# Designing an antibody Fv against a Mesorhizobium Rap1a domain protein

The target is a Rap1a immunity protein domain-containing protein from an unclassified Mesorhizobium.

Target sequence: MKYIIAVAVVLVSSQASKAAEGTQLLGACRELVGGLHSNNQTKDGINVPNTFTSGLCMGSMEMLQALSQLRFQGESRPALALCVPTEVRTTQYARIVVKYLDAHPEELHQDGSYLAYMALNSAFPCKEAQSAK

Starting Fv, with each chain numbered sequentially: VH: QVQLQQSGAELMNPGASVKISCKSTGYGNPFYKWEWVKQRPGHGLEWMGEIDTFFDEINHNEKFKGKAIFTADASSNTAYMELSSLTSEDSAVYYCARTHGLVRGEDNYWGQGTLVTVSA VL: DVLMTQTPLSLPVSLGDQASISCRSSQTDPNNRLSNYLEWYLQKPGQSPKLLIYKVSNRYSGVPDRVSGSGSGTDFTLKISRVEAEDLGVYYCFQDYFYPPTFGGGTKLEIK

Folding the sequences together gives this model.
């Protein structure tokens, strides 16, 4: 698909680069993750930092979670091949993304949304569909 | 399939320390925890603590802080628990478990248990 | 620590009977989040515990459909519709929501 690849590359390179780059996503999500604090009372007792930059990361992770639930009409498999289990919390999305980006500094020039997708897909590979079941 | 093999039974003197190993074989997902569980003879199960290997976090049951130290070696797929200042109350079977760190009902594997006996 | 109270402590049965085991938590949460971390284990004599049920009602891989779980809030139940010899042992409920995680005291399912 030559045109699809070329269009994707052009769209990534022509966007407002500061908002779309992996370094900006990593910076926002490092602030979120670095400010997480467990209250040591319950499994869900995690305090999230109250900053605008942390909110940008959290909003991005919430969008990815919502996109993971999309299905084409009449299909049960994820439309975007994003197979993150529903009980994975958005703070955990951010932690996975930071871990991935820290391990892949050679990729940080790429689009932040693409890198977040790759991080989650690497962490939760989709299993092949079982056609007879 | 993941299998866990724990080190053998230990007979220890009071005041000594013992280190129990738990080795994983087979392939598993990268999001896993090592969990440790104590069972005294004729008693139930007691959760001691965990290591989350993906996020590098250790959580203790407060009761065992200072008694148990948890470590792991990713290169050998082996977790360790060290018990210090042993007393007769430390005589028990100790289980390790390897569980999924993020998803309930995935990967749940248990070692065979290690009997620690502390002489009177 | 959250106390998980199991009843009965011993449950003698004949093969083919129905069995029902209760687990009650000493604490509640307003959003019923405990249910997302409520599990049942079976420990057969001389063996390690094995997961049967997670998130109150979901069967772990390999667990037969005669084993079921239910409940919400602070009250949870494990049922076995037709007891077989392989079902004998000590059953534990387990919660991993309140820190620290705690097991129930156990219920021994045994032959009359």
């Amino acid at each position: 698909m030559k045109y699809i690849i070329a269009v994707a590359v052009v769209l990534v390179s022509s966007q407002a680069s500061k908002a779309a780059e992996g370094t900006q996503l990593l910076g926002a999500c490092r602030e979120l993750v670095g400010g997480l604090h467990s209250n040591n009372q319950t499994k869900d007792g995690i305090n999230v930092p109250n900053t605008f930059t942390s909110g940008l990361c959290m909003g991005s992770m919430e969008m990815l979670q919502a996109l993971s639930q999309l299905r084409f009409q009449g299909e049960s498999r994820p439309a975007l091949a994003l197979c993150v289990p529903t009980e994975v919390r958005t703070t955990q999305y951010a932690r996975i993304v930071v871990k991935y980006l820290d391990a892949h500094p050679e990729e940080l020039h790429q689009d932040g949304s693409y890198l977040a997708y790759m991080a989650l897909n690497s962490a939760f590979p989709c299993k092949e569909a079982q056609s007879a079941k | 399939q993941v299998q866990l093999q724990q080190s053998g039974a230990e007979l220890m003197n009071p005041g000594a320390s013992v280190k129990i190993s738990c080795k994983s074989t087979g392939y598993g997902n990268p999001f896993y925890k090592w969990e440790w569980v104590k069972q005294r003879p004729g008693h139930g199960l007691e959760w001691m603590g965990e290591i989350d290997t993906f996020f590098d976090e250790i959580n203790h049951n407060e009761k065992f802080k200072g008694k148990a130290i948890f470590t792991a070696d990713a290169s050998s797929n082996t977790a360790y628990m060290e018990l210090s200042s042993l007393t007769s109350e430390d005589s028990a079977v100790y289980y390790c478990a390897r569980t999924h760190g993020l998803v309930r009902g995935e990967d749940n594997y248990w070692g065979q248990g290690t009997l620690v006996t502390v002489s009177a | 620590d959250v106390l998980m109270t199991q009843t009965p402590l011993s449950l003698p049965v004949s093969l083919g009977d129905q069995a029902s085991i209760s687990c009650r938590s000493s604490q509640t949460d307003p959003n019923n989040r405990l249910s997302n971390y409520l599990e049942w284990y079976l420990q057969k004599p001389g063996q390690s515990p094995k997961l049967l049920i997670y998130k109150v009602s979901n069967r772990y891989s390999g667990v037969p459909d005669r084993v079921s779980g239910s409940g919400s809030g602070t009250d949870f139940t494990l049922k076995i519709s037709r007891v077989e010899a392989e079902d004998l042992g000590v059953y534990y409920c387990f919660q991993d929501y309140f820190y620290p995680p705690t097991f129930g005291g156990g219920t021994k399912l045994e032959i009359k």

All structures and binding outcomes here come from computation, and none has been measured.

## Mutant 1

Our model suggests that heavy-chain E to D at position 57, together with light-chain Y to V at position 99, enhances recognition of the target.

The shorter D57 keeps the salt bridge to target R95. V99 preserves the backbone hydrogen bond to target Q41 and the packing against N40 and Q41, and adds T42. Light-chain Y97 gains a hydrogen bond to target D44, while heavy-chain F54 loses target I96. A compact side chain may fit this target loop better, though neither substitution is tested alone. Both enter the baseline.

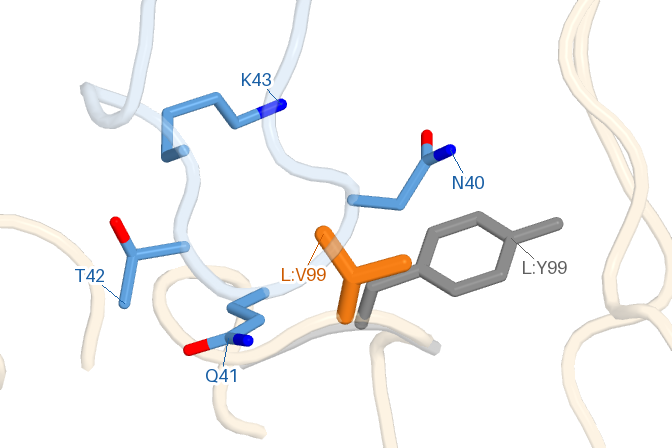
Light-chain Y to V at position 99 beside target N40, Q41, T42 and K43, with the old side chain gray, the new one orange and the target blue. Each close-up shows one of several predicted models, with close polar atoms joined by dashes; the discussion ignores those that don't recur across predictions.

## Mutant 2

Heavy-chain F to Y at position 54 and R to N at position 104, plus light-chain Y to L at position 97, give a large predicted affinity loss.

In the baseline, F54 lies against target K99, R104 sits near the like-charged target K43, and Y97 contacts target T42, K43 and D44. The model cannot place the mutant reliably, so there are no new contacts to explain the loss. The baseline stays.

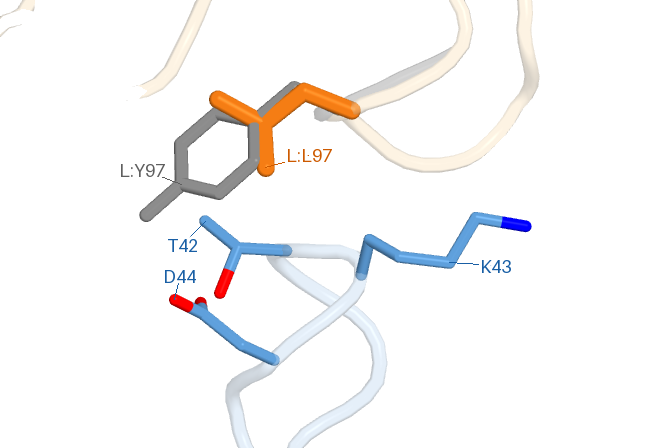
Light-chain Y to L at position 97, overlaid on the baseline pose near target T42, K43 and D44.

## Mutant 3

The mutant with heavy-chain L to V at position 102 and light-chain Y to Q at position 97 is one to drop, with weaker predicted binding.

V102 trades target Q92 for V88 and F124. Q97 keeps the hydrogen bonds to target K43 and D44 but loses the ring's packing against T42 and D44, which hydrogen bonds alone may not make up for. Light-chain D29 also ends up near target D44, a potentially repulsive pairing.

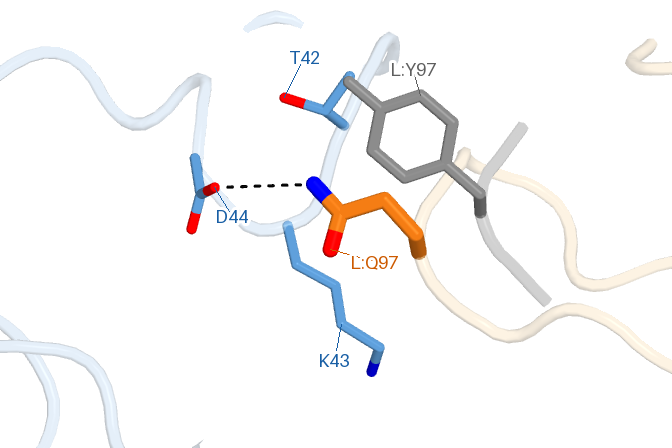
Light-chain Y to Q at position 97, with target T42, K43 and D44.

## Mutant 4

With heavy-chain F to W at position 54 and light-chain Y to Q at position 97 in place, the binder is predicted to underperform the baseline.

W54 keeps the backbone hydrogen bond to target K99 but no longer packs there. Q97 again loses the ring's packing, despite adding a hydrogen bond to target R89. Heavy-chain F31 shifts from target I96, A123 and F124 to K99. New contacts from heavy-chain V103 and R104 apparently cannot compensate, and the baseline stands.

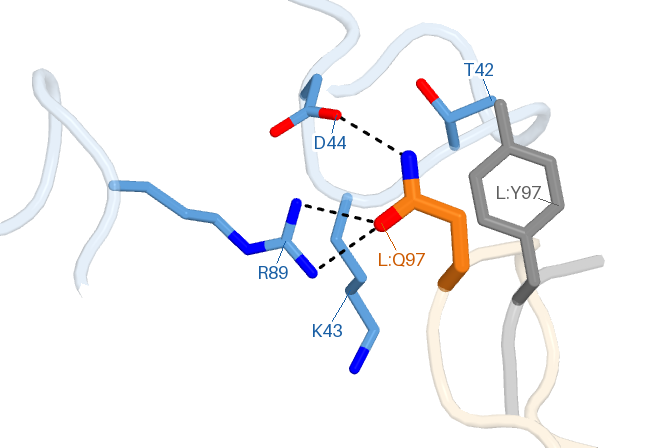
Light-chain Y to Q at position 97 among target T42, K43, D44 and R89.

## Mutant 5

What light-chain N to G at position 32, D to N at position 96 and F to Y at position 98 do, basically, is reduce predicted binding.

Position 32 has no consistent target contact either way, and Y98 rests against target T42 as F98 does. The clearest change is at 96, where a salt bridge to target K43 becomes a neutral hydrogen bond. That lost charge pairing is the likeliest cause, even though heavy-chain R104 no longer crowds K43. Nothing carries forward.

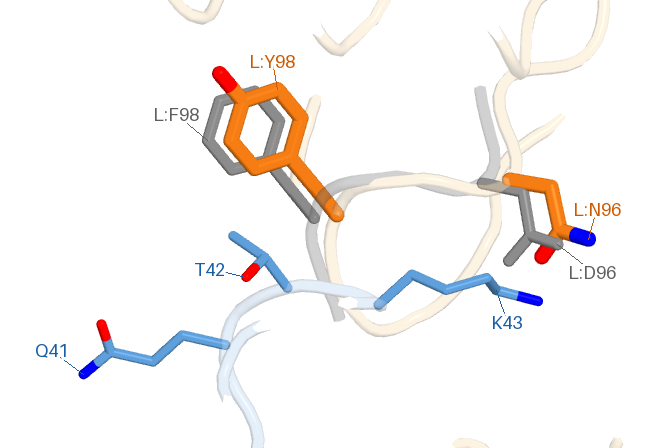
Light-chain F to Y at position 98 and D to N at position 96, with target Q41, T42 and K43.

## Mutant 6

There is reason to expect that heavy-chain P to I at position 30 and W to Y at position 34 make binding stronger.

Unlike P30, I30 just grazes target A123, while position 34 has no lasting contact before or after. So small a change hardly explains the gain. Replacing proline might let the first heavy-chain loop settle better, but either substitution could be responsible. Both join the baseline.

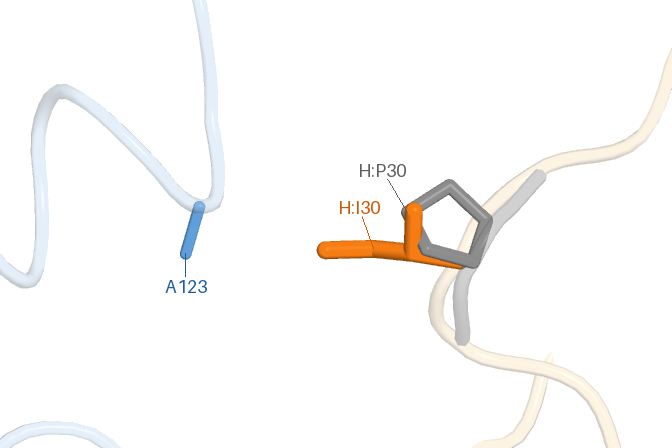
Heavy-chain P to I at position 30, near target A123.

## Mutant 7

Our model suggests that heavy-chain D to G at position 56 and D to E at position 107 have little effect on recognition of the target.

D56 forms a salt bridge with target K99 in the starting design, but only brushes it in this baseline, so glycine probably gives up little. Neither acid at 107 engages the target. The baseline is unchanged.

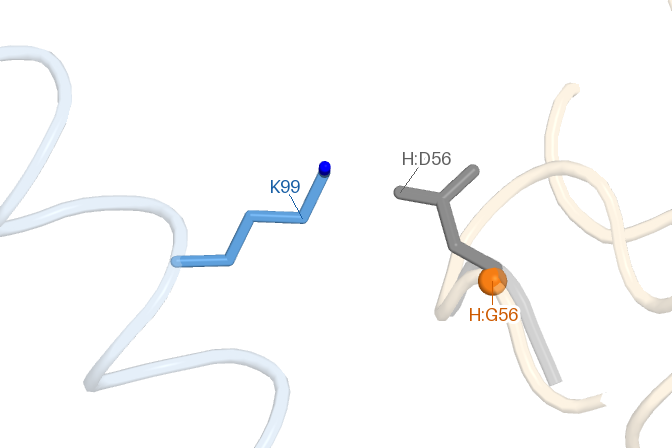
Heavy-chain D to G at position 56, near target K99.

## Mutant 8

Heavy-chain F to I at position 31 with D to G at position 56 gives roughly the baseline's predicted affinity.

I31 holds target I96 and A123 but lets go of F124, which heavy-chain H100 picks up. G56 again drops the faint contact with target K99. Coverage of the hydrophobic patch seems to be redistributed without improving, and the pair is not adopted.

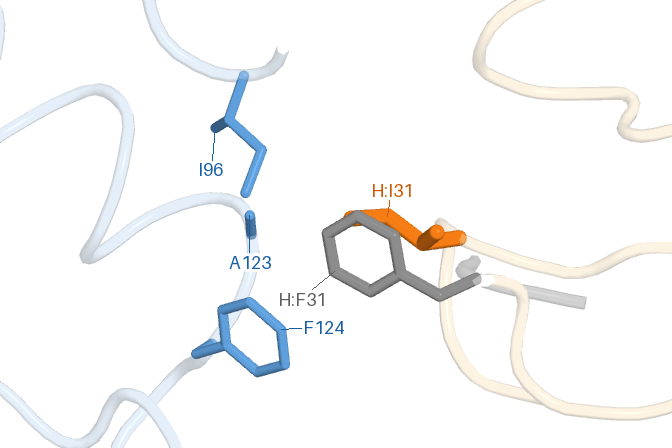
Heavy-chain F to I at position 31, facing target I96, A123 and F124.

## Mutant 9

The mutant with heavy-chain N to S at position 29 and D to E at position 107 shows no real gain or loss in predicted binding.

Neither position contacts the target consistently before or after, which fits the tolerance of these mild polar substitutions. The baseline stays.

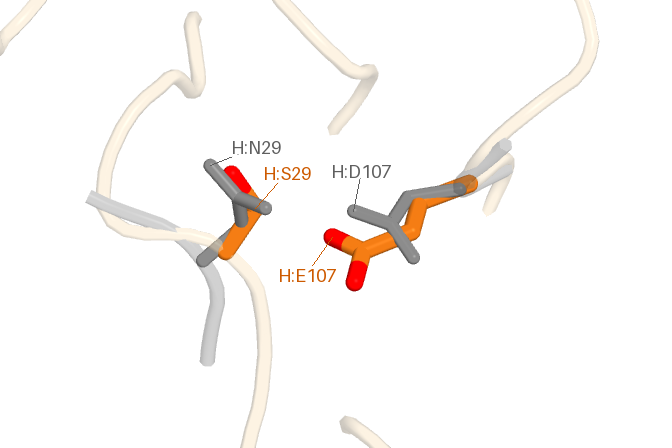
Heavy-chain N to S at position 29 and D to E at position 107, with no target residue close enough to draw.

## Mutant 10

With heavy-chain Y to D at position 27 and F to Y at position 31 in place, the binder is predicted to fall short of the baseline.

F31 covers target I96, A123 and F124, whereas Y31 retains only A123. The added hydroxyl may be hard to accommodate on this nonpolar surface. Position 27 makes no regular contact in either form, but could affect the loop's shape. Both substitutions are discarded.

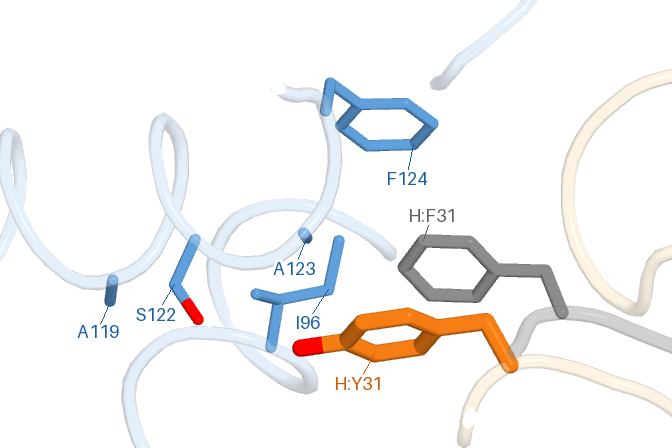
Heavy-chain F to Y at position 31, with target I96, A123 and F124.

## Mutant 11

What heavy-chain F to I at position 31, T to V at position 53 and D to G at position 56 do together is boost predicted binding.

This is mutant 8 plus V53, so the valine makes the difference in this background, although neither T53 nor V53 engages the target. I31 now keeps all of F31's partners: target I96, A123 and F124. Heavy-chain I30 settles against A123, and heavy-chain H100 and V103 reach F124, while G56 gives up the marginal contact with target K99. V53 plausibly helps position the neighbouring loops. All three enter the baseline.

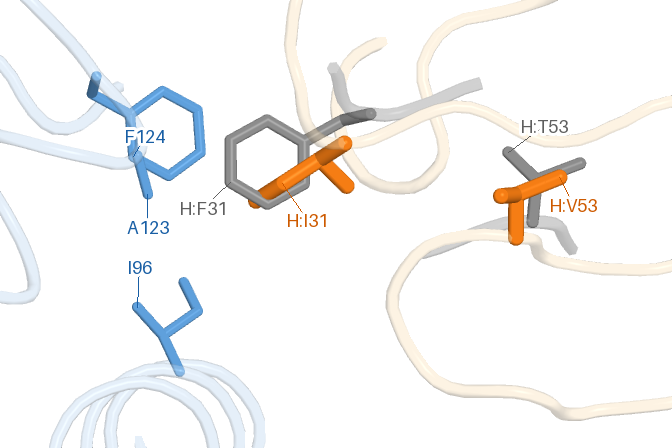
Heavy-chain F to I at position 31 and T to V at position 53, with target I96, A123 and F124.

## Mutant 12

There is reason to expect that light-chain Y to D at both positions 37 and 97 makes binding weaker.

D37 gains a salt bridge to target K43, replacing the tyrosine's packing there and its hydrogen bond to target R89. D97 keeps only the backbone hydrogen bond to K43, losing T42 and D44. Light-chain R33 also loses its salt bridge to target D44, and light-chain V99 leaves N40. The new charge pair seems a poor trade for the rings, so the baseline holds.

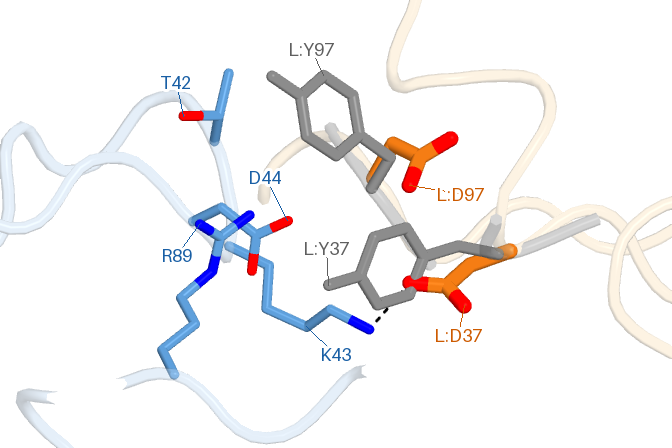
Light-chain Y to D at positions 97 and 37, with target T42, K43, D44 and R89.

## Mutant 13

Our model suggests that heavy-chain I to L at position 31, L to F at position 102 and E to D at position 106 severely hinder recognition of the target.

L31 loses target I96, which F102 adds to its existing partners, V88, Q92 and F124. D106 preserves the salt bridge to target K127. Meanwhile heavy-chain I30 leaves target A123, and heavy-chain H100 and V103 leave F124. The bulkier F102 or differently branched L31 may disrupt the shared packing. None is kept.

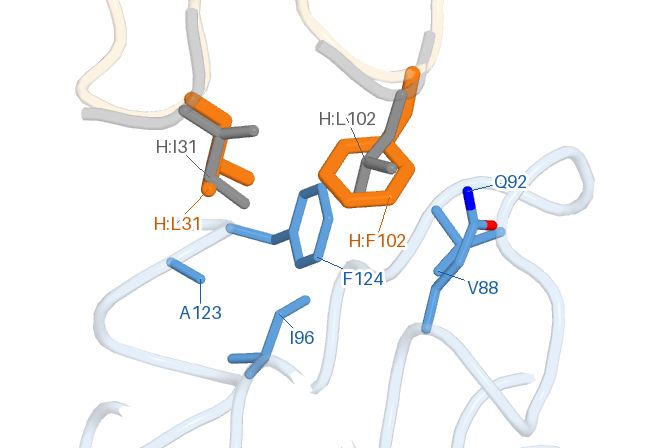
Heavy-chain L to F at position 102 and I to L at position 31, with target V88, Q92, I96, A123 and F124.

## Mutant 14

Heavy-chain I to W at position 30 with V to N at position 103 brings a steep drop in predicted affinity.

W30 extends beyond target A123 to I96, Y100 and S122, hydrogen bonding with S122, and A123 gains hydrogen bonds too. But N103 loses target E87 while keeping P85 and F124, heavy-chain R104 loses its backbone hydrogen bond to E87, and heavy-chain I31 loses F124. The indole may displace its neighbours, or asparagine may be too polar for its site. The baseline remains.

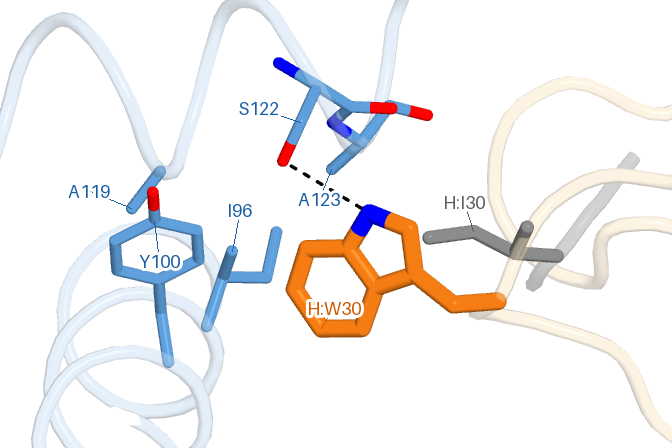
Heavy-chain I to W at position 30, with target I96, Y100, S122 and A123.

## Mutant 15

The mutant with heavy-chain H to F at position 100 and light-chain Y to R at position 37 is a drop, predicted to bind far worse.

F100 still meets target F124, but heavy-chain I31 and V103 no longer do, and heavy-chain I30 loses target A123. R37 stays against target K43, now positive against positive, and forfeits the hydrogen bond to R89. Light-chain R33 also approaches target R89. Repulsion and disturbed packing could both contribute.

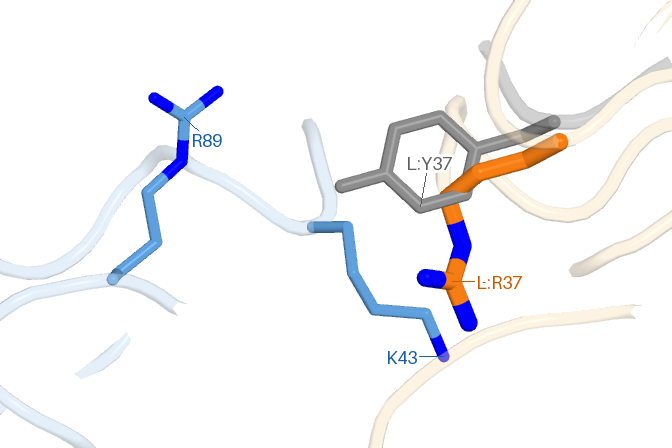
Light-chain Y to R at position 37, beside target K43 and R89.

## Mutant 16

With heavy-chain F to I at position 55 and light-chain V to F at position 99 in place, the binder is predicted to trail the baseline by a wide margin.

I55 keeps target R95 but loses I96. F99 holds target Q41 but loses N40 and T42, echoing mutant 1's hint that valine fits better than a ring. Heavy-chain V103 also leaves target F124, though light-chain Y97 adds packing against K43. The blame cannot be apportioned, and neither substitution is retained.

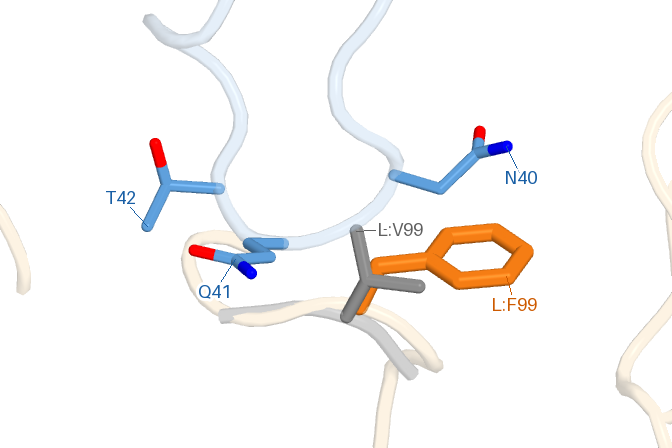
Light-chain V to F at position 99, with target N40, Q41 and T42.

## Mutant 17

What heavy-chain F to L at position 54 and light-chain R to N at position 33 do, in short, is lower predicted binding.

L54 keeps its packing and backbone hydrogen bond at target K99 but misses I96. N33 replaces the salt bridge to target D44 with a neutral hydrogen bond. Either concession could matter, and the baseline stays.

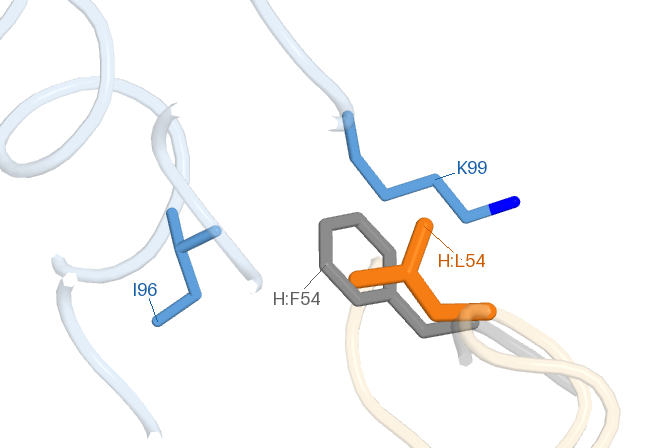
Heavy-chain F to L at position 54, with target I96 and K99.

## The resulting design

The best design is mutant 11, which has a confidently modelled interface and is predicted to bind far better than the start. It carries heavy-chain I30, I31, Y34, V53, G56 and D57, and light-chain V99.

Final sequence: VH: QVQLQQSGAELMNPGASVKISCKSTGYGNIIYKYEWVKQRPGHGLEWMGEIDVFFGDINHNEKFKGKAIFTADASSNTAYMELSSLTSEDSAVYYCARTHGLVRGEDNYWGQGTLVTVSA VL: DVLMTQTPLSLPVSLGDQASISCRSSQTDPNNRLSNYLEWYLQKPGQSPKLLIYKVSNRYSGVPDRVSGSGSGTDFTLKISRVEAEDLGVYYCFQDYFVPPTFGGGTKLEIK

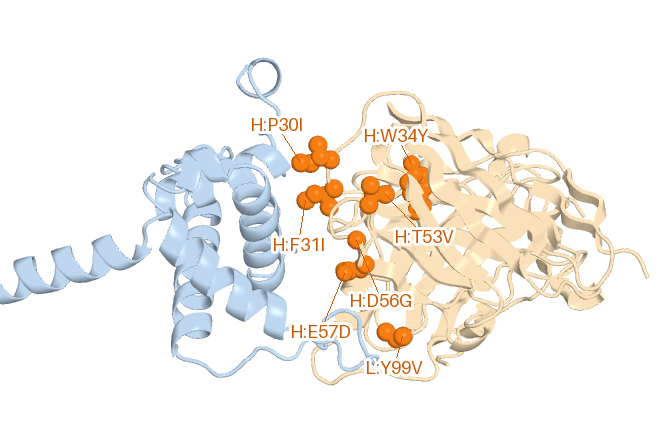
The whole final complex, with the target pale blue, the binder pale orange and side chains that differ from the start as orange spheres.

## What this target wants

On the target's helical patch around I96, A123 and F124, the predictions favor closely fitting, mostly hydrophobic heavy-chain residues: I30, I31, H100, L102 and V103, with V53 in indirect support. Heavy-chain F54 and F55 cover target R95, I96 and K99. Acids at heavy-chain 57 and 106 pair with target R95 and K127, while the one at 56 appears dispensable.

Along target N40 to D44, they favor light-chain tyrosines at 37 and 97, a compact V99, and complementary charges: light-chain D96 for target K43 and R33 for D44. Light-chain K55 also pairs with target E87.

They argue against extra bulk or polarity at the hydrophobic patch, neutralizing those light-chain salt bridges, replacing the tyrosines, and adding positive charge near target K43 and R89. Since the substitutions come in groups, these preferences are inferences, but a side chain that gains contacts while its neighbours lose theirs is repeatedly a poor predicted trade.